A leucine on a strand of the target, a bacterial cupin type-2 domain-containing protein, offers a binder two things at once: a greasy side chain to lean on and a backbone to pair with. The starting nanobody uses both. All the structures and binding outcomes here are computed, and none is measured.

Target sequence: MIAASIFDLPELIPDREILEILAQSQAIRLERIISTGQTTPRGQWYDQSEFEWVILLQGFAEISYEDGSQVNLQAGDYLLILPHQKHRVEFTSNNPPCIWLAIHYR

Starting nanobody: EVQLVESGGGLVQPGGSLTLSCAASGSSGPMPNAAWYRQAPGKKRELVAGIYSNGSIKYMDSVKGRFTISRDNAKNSVYLQMNSLRAEDTAVYYCAAIIVGDRVRLYWGQGTLVTVSS

This is the structural model for those sequences.
Amino acid sequence: MIAASIFDLPELIPDREILEILAQSQAIRLERIISTGQTTPRGQWYDQSEFEWVILLQGFAEISYEDGSQVNLQAGDYLLILPHQKHRVEFTSNNPPCIWLAIHYR
Amino acid sequence: EVQLVESGGGLVQPGGSLTLSCAASGSSGPMPNAAWYRQAPGKKRELVAGIYSNGSIKYMDSVKGRFTISRDNAKNSVYLQMNSLRAEDTAVYYCAAIIVGDRVRLYWGQGTLVTVSS
């Protein structure tokens, strides 16, 4: 496999957030996430059993937590989301699109 | 787990033909968008042909008239018919597809080598 760039976007982008597994073992799952303005639907929260370390590599975004706290992200900013820490995406930029790298582990 | 499996690569002389196949395995949902990419040594991976849910088809300029992308939705399969092959078509060919489930996911196959040489 020749090296690839996380910044090269496929021509296959629909109007929904795209997830791509870049690497995976029993211990860890690496995903690229491409967002182009998508947000978490009103009244919904992500609630997951794994740790998620996530970095925004391109774009701008806003994440909020159930406790009312909010985080604004720009390229280079990262978060650790704990198991069952409810969160939602409030904003993702479309121009430029958001490119995220997420690492899921236990 | 969903996998895309390419087949049909091999060694062929200039002017020859090959058919590449890509099949989704596992319990996969609809595959609205799919494409063939290729990567030659020392080059970036490039789009060769794409087939999309709205019925549109896209080809890179250098393959127009020589390559034909098609799909069989019943088999969750995508094909690339390659005719009038040239040395510059030598590359590893990758299938890529969007598969819709609870989330929308992009998958890549492992690649199939096409060598055009006399």

That leucine is L19, and its backbone hydrogen-bonds with V104 and L106 in the binder's CDR3 loop. Binder residues K58, R103 and R105 form salt bridges with target E11, E17 and E31, respectively. Each step makes its swaps in the best binder so far, the parent sequence.

## Step 1: Two positive charges

What happens with K58D and R105N together? Predicted binding is far weaker. The swaps remove the charges that pair with target E11 and E31, but the variant has no reliable pose, so neither its contacts nor each swap's share can be established.

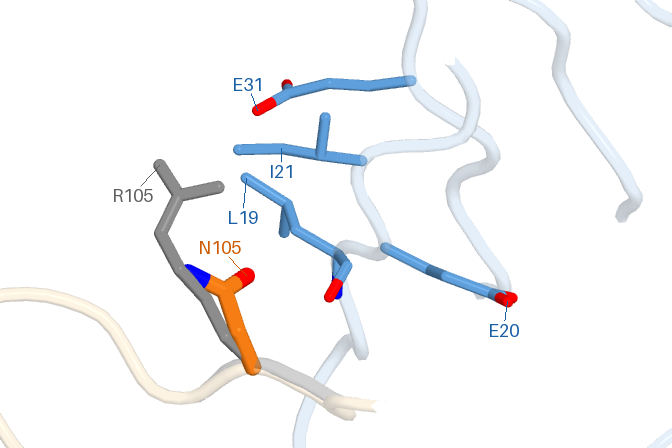
R105N is overlaid on the parent's pose, with the old side chain gray, the new one orange and target L19, E20, I21 and E31 blue. These views use one predicted model apiece and draw its polar contacts as dashes; the discussion ignores those that don't recur across predictions.

## Step 2: Amides in CDR3

How do D102Q and V104N fare? They leave predicted binding about the same. Binder position 102 still only grazes target R16, while N104 keeps the backbone pairing with target L19 and adds a hydrogen bond to R16. Losses elsewhere, including binder N33's bond to target L12, may offset that gain.

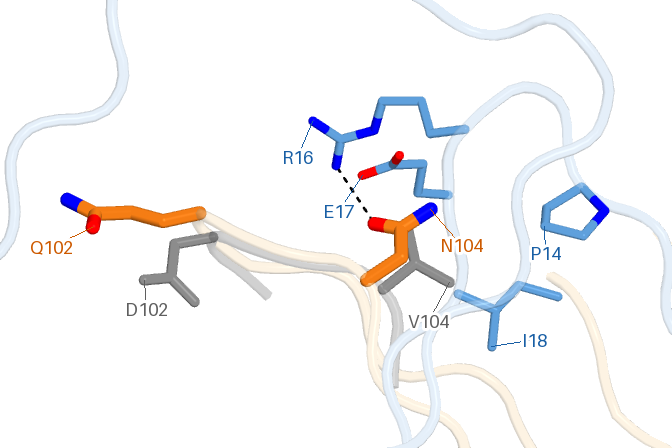
V104N and D102Q appear with target P14, R16, E17 and I18.

## Step 3: The base of CDR3

Does A96V make a difference? It is computed to be roughly neutral. The alanine brushes target L12, whereas the valine has no lasting contact. The pose shifts, trading contacts at L12 for others at target I2, A3 and D8.

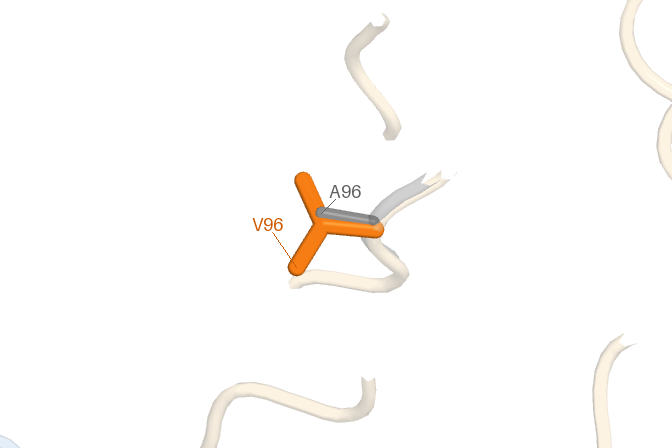
A96V is shown with the old binder overlaid on the new pose and no target residue close enough to draw.

## Step 4: Two greasy side chains

What about I98A with L106D? The pair is predicted to diminish binding sharply. In the parent sequence, I98 rests against target L12 and I18, and L106 against target P10 and E20. No dependable pose emerges for the variant, though lost packing and an acid beside E20 are plausible causes.

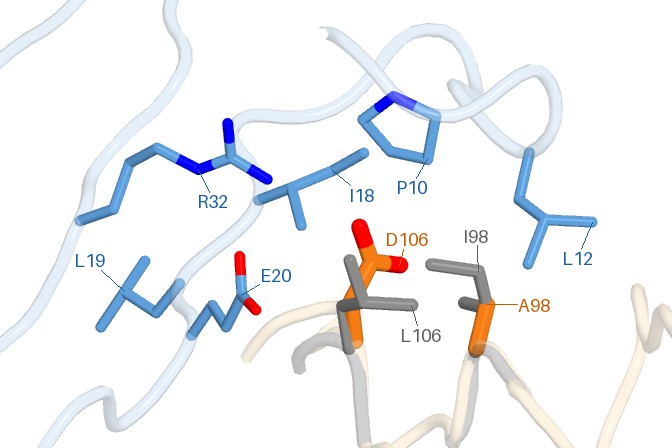
L106D and I98A are overlaid on the parent's pose beside target P10, L12, I18, L19, E20 and R32.

## Step 5: Proline and glycine

How does the binder take A34P and D102G? Predicted binding is weaker. P34 skims target L12 as the alanine does, and G102 gives up a faint touch on target R16. These small contact changes explain little, so altered backbone flexibility may be involved.

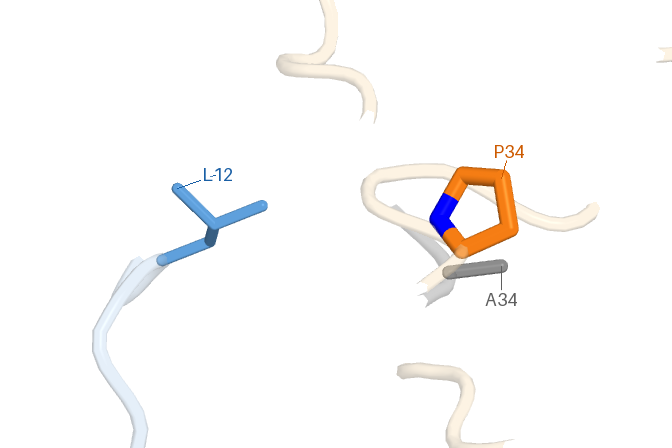
A34P sits beside target L12.

## Step 6: An acid at 100

What does V100E do? It is predicted to boost binding, and it joins the parent sequence. Like the valine, the glutamate only grazes target R16, now along with P14, while the backbone of binder G101 gains a hydrogen bond to R16. A negative charge near that arginine plausibly helps, even as binder N33 and A35 lose their hold on target L12.

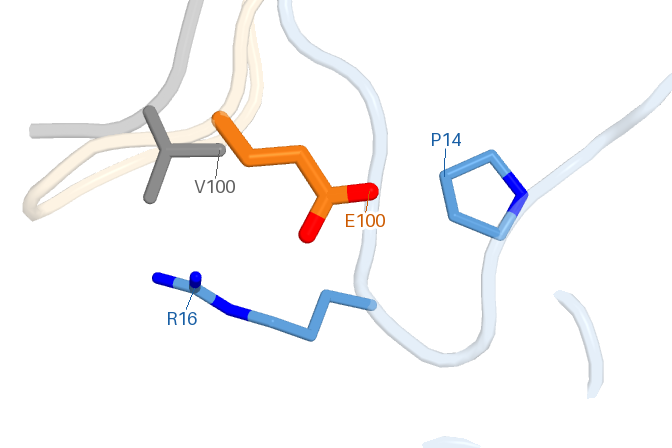
V100E is shown with target P14 and R16.

## Step 7: Charge reversal at 58

What follows from K58E? The swap is computed to be unfavorable. The lysine's packing and salt bridge with target E11 give way to two neighboring negative charges, which probably repel in this pose.

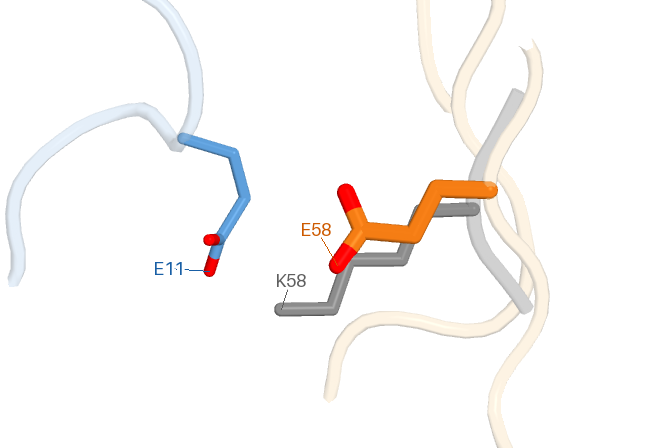
K58E appears next to target E11.

## Step 8: Glutamine at 103

Does R103Q matter? Predicted binding hardly moves, and the arginine stays. In this parent sequence, R103 lies against target L19 without its original salt bridge, so the glutamine, which lightly touches target R16 and L19, may have little to lose.

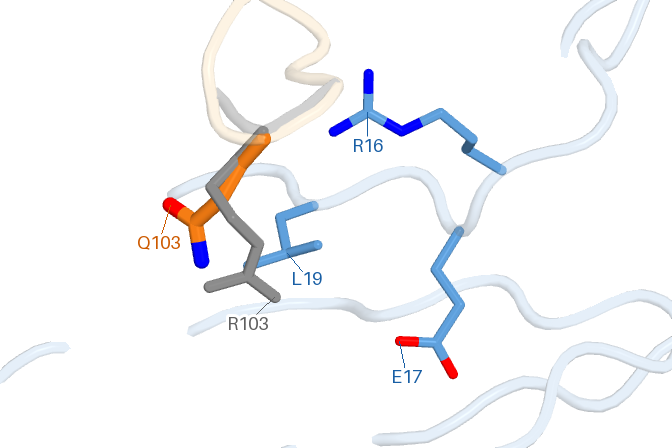
R103Q is drawn with target R16, E17 and L19.

## Step 9: Histidine in CDR2

How does Y52H compare? It is predicted to diminish binding. The tyrosine covers both target E11 and L12, while the histidine reaches only L12, suggesting that the smaller ring fits this patch less well.

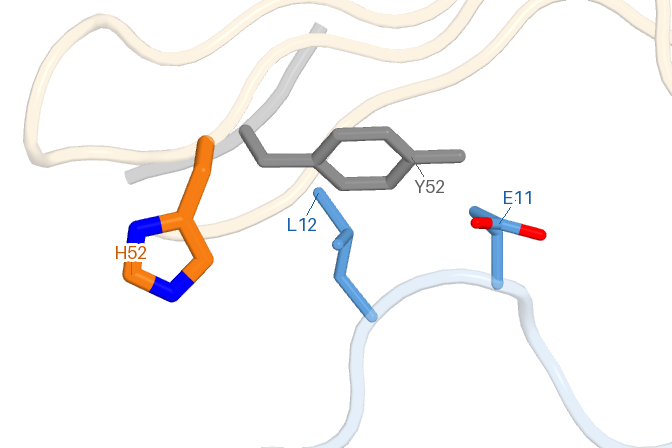
Y52H is shown by target E11 and L12.

## Step 10: Threonine at 57

What comes of I57T? Predicted binding is weaker. Neither side chain holds a steady contact with the target, so the effect is presumably indirect. Contacts reshuffle elsewhere, with binder Y52 and K58 no longer packing against target E11.

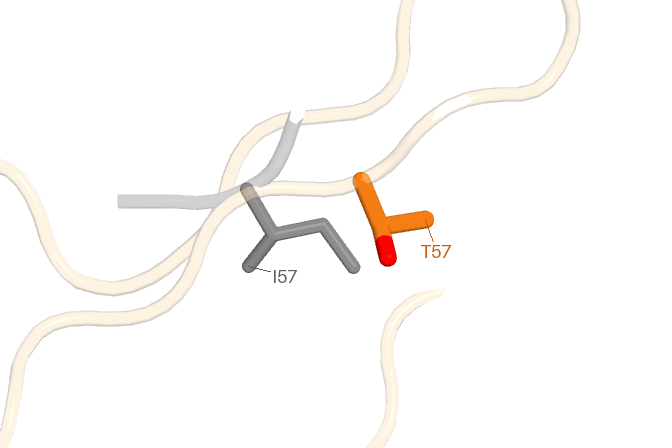
I57T appears with no target residue near enough to draw.

## Step 11: Tryptophan and valine

What if Y52W comes with R103V? The combination is computed to be unfavorable. The tryptophan keeps the tyrosine's contacts with target E11 and L12, while V103 loses target L19 and merely brushes R16. That lost packing could matter, but neither swap is tested alone on this parent sequence.

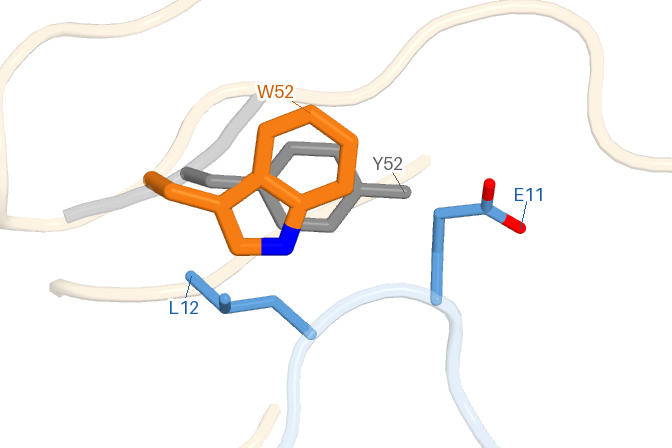
Y52W lies beside target E11 and L12.

## Step 12: Leucine at 105

What is the effect of R105L? This swap is predicted to diminish binding. Leucine preserves the packing against target L19 but cannot replace the salt bridge to target E31, which suggests that the position benefits from a polar end.

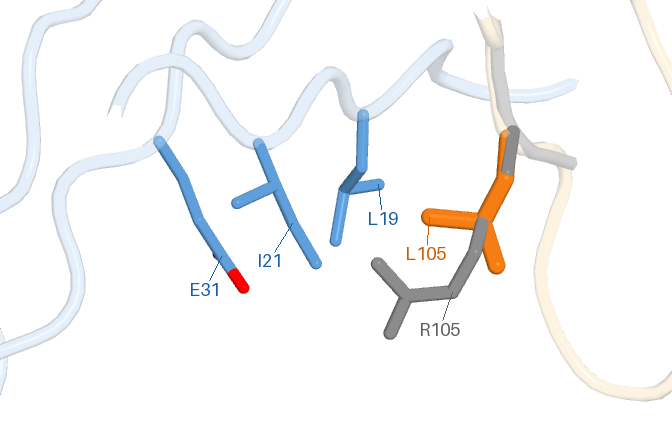
R105L is drawn with target L19, I21 and E31.

## Step 13: Leucine and tyrosine

How about P32L with R105Y? Predicted binding is stronger, and both swaps enter the parent sequence. The tyrosine spreads across target L19 and I21 and replaces the salt bridge to E31 with a hydrogen bond. Binder L32 just reaches target R16, where the proline has no steady contact.

Elsewhere, binder N33 and Y37 gain hydrogen bonds to the target backbone at L12 and E11. A ring with a polar tip looks well suited to a greasy patch bordered by an acid, although the credit cannot be divided between the swaps.

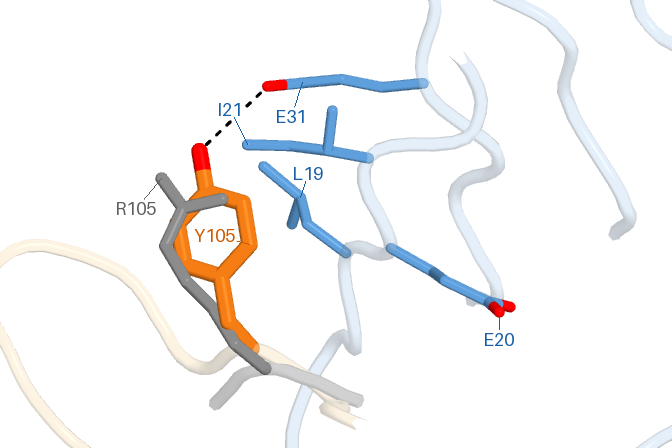
R105Y appears with target L19, E20, I21 and E31.

## Step 14: Two conservative swaps

Do M31I and E100D change anything? They are computed to be about neutral and are not kept. Binder position 31 makes no steady contact either way. By now E100 forms a salt bridge with target R16, and the shorter aspartate does too.

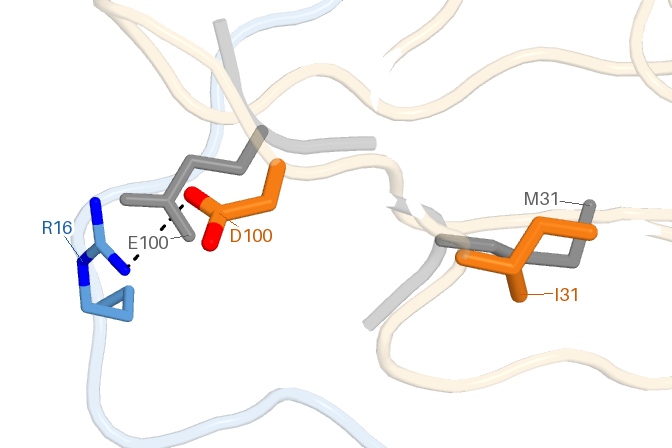
E100D and M31I are shown with target R16.

## Step 15: Arginine and isoleucine

Where do A35R and Y105I lead? Predicted binding is much weaker. I105 keeps target L19 but loses I21 and E31, while R35 presses on target P10 in place of the alanine's light touch on L12. The pose shifts, and the salt bridge from binder R103 to target E17, present again in this parent sequence, breaks. Either swap could be responsible.

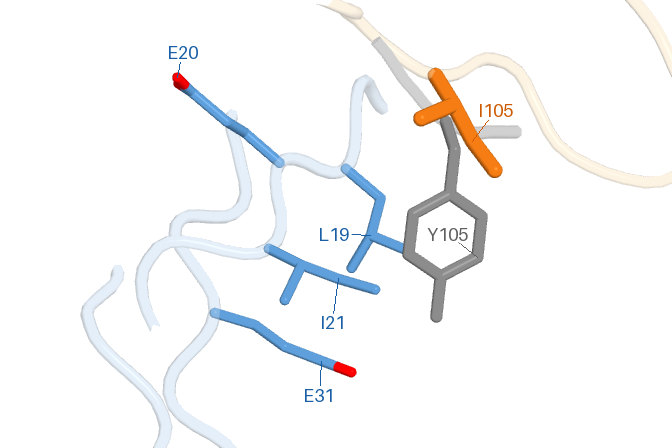
Y105I is drawn beside target L19, E20, I21 and E31.

## Step 16: Neighbors in CDR2

What do I57T and K58E do together? They are predicted to boost binding, and both are carried forward. T57 still has no steady contact, and E58 gives up the salt bridge to target E11 for a glancing touch on L12. Binder Y37 gains a hydrogen bond to E11, and binder Y105 packs against target E31.

Each swap alone is computed to be unfavorable on an earlier parent sequence. The reversal may come from the pairing or from the intervening swaps, and the contacts do not settle which.

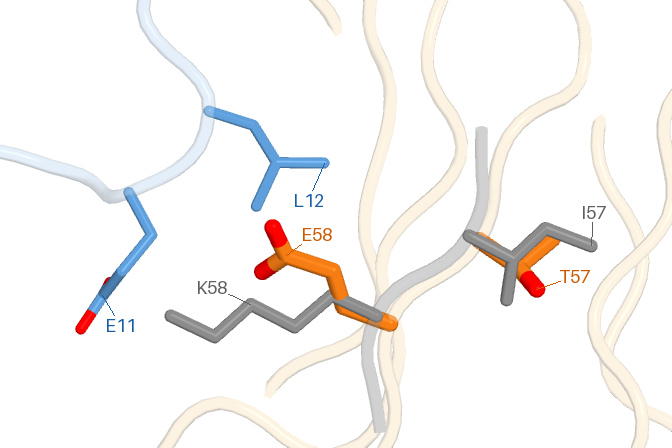
K58E and I57T appear with target E11 and L12.

## Step 17: Valine at 103

How does R103V fare by itself? It is computed to be highly unfavorable. Here the arginine forms a salt bridge with target E17 and lies against target L19 and Y46, and valine retains only L19. The arginine's larger role in this parent sequence may explain the contrast with R103Q.

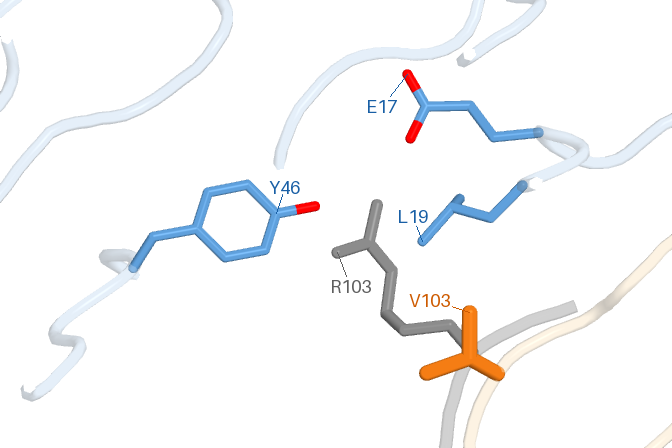
R103V is shown with target E17, L19 and Y46.

## Step 18: Glutamine at 106

What does L106Q bring? Predicted binding is far weaker. Glutamine keeps target P10 and the backbone pairing with L19 but loses the packing against E20. Binder W108 and Y37 also lose hydrogen bonds to target E20 and the E11 backbone. The leucine's nonpolar shape may seat this region, a reading consistent with step 4.

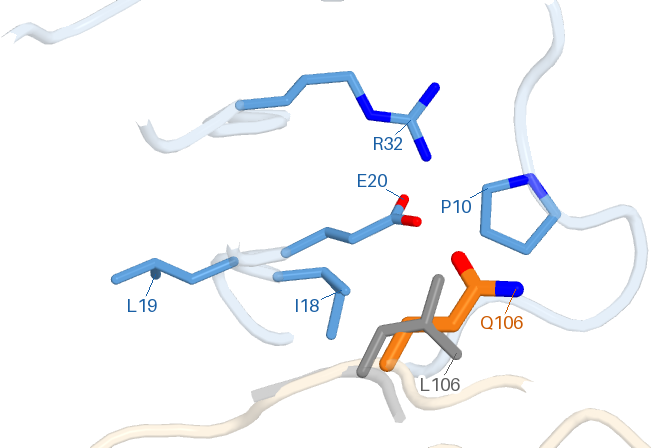
L106Q sits among target P10, I18, L19, E20 and R32.

## What this target wants

The best design comes from step 16 and carries P32L, I57T, K58E, V100E and R105Y. Its predicted binding is far stronger than the starting nanobody's, and its interface is modelled with confidence.

Final nanobody: EVQLVESGGGLVQPGGSLTLSCAASGSSGPMLNAAWYRQAPGKKRELVAGIYSNGSTEYMDSVKGRFTISRDNAKNSVYLQMNSLRAEDTAVYYCAAIIEGDRVYLYWGQGTLVTVSS

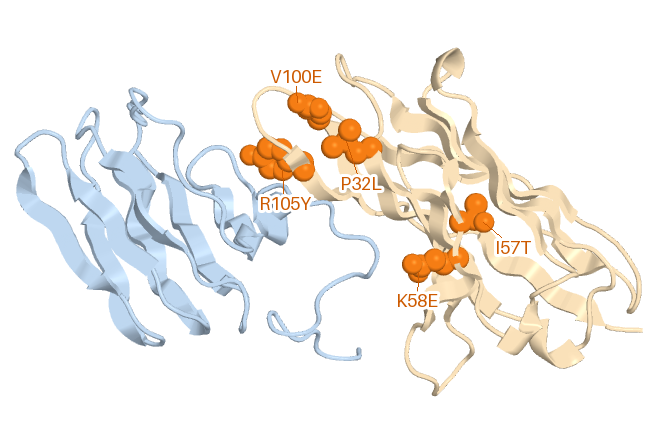
The final complex shows the target in pale blue, the binder in pale orange and the side chains changed from the start as orange spheres.

The predictions favor a CDR3 that pairs with the backbone of target L19 through binder positions 104 and 106, with valine or asparagine tolerated at 104. Around that pairing, they favor an acid at 100 for target R16, arginine at 103 for target E17 and Y46, tyrosine at 105 for target L19, I21 and E31, and leucine at 106 against target P10 and E20.

Binder N33, Y37, L47 and Y52 hold the target's E11 and L12 loop, with tyrosine preferred over histidine at 52, while binder W108 bonds to target E20. The predictions disfavor polar replacements at 106, valine at 103 and purely aliphatic side chains at 105. They favor binder T57 and E58 only as a pair in the later parent sequence, so a swap is best judged in the sequence that will carry it.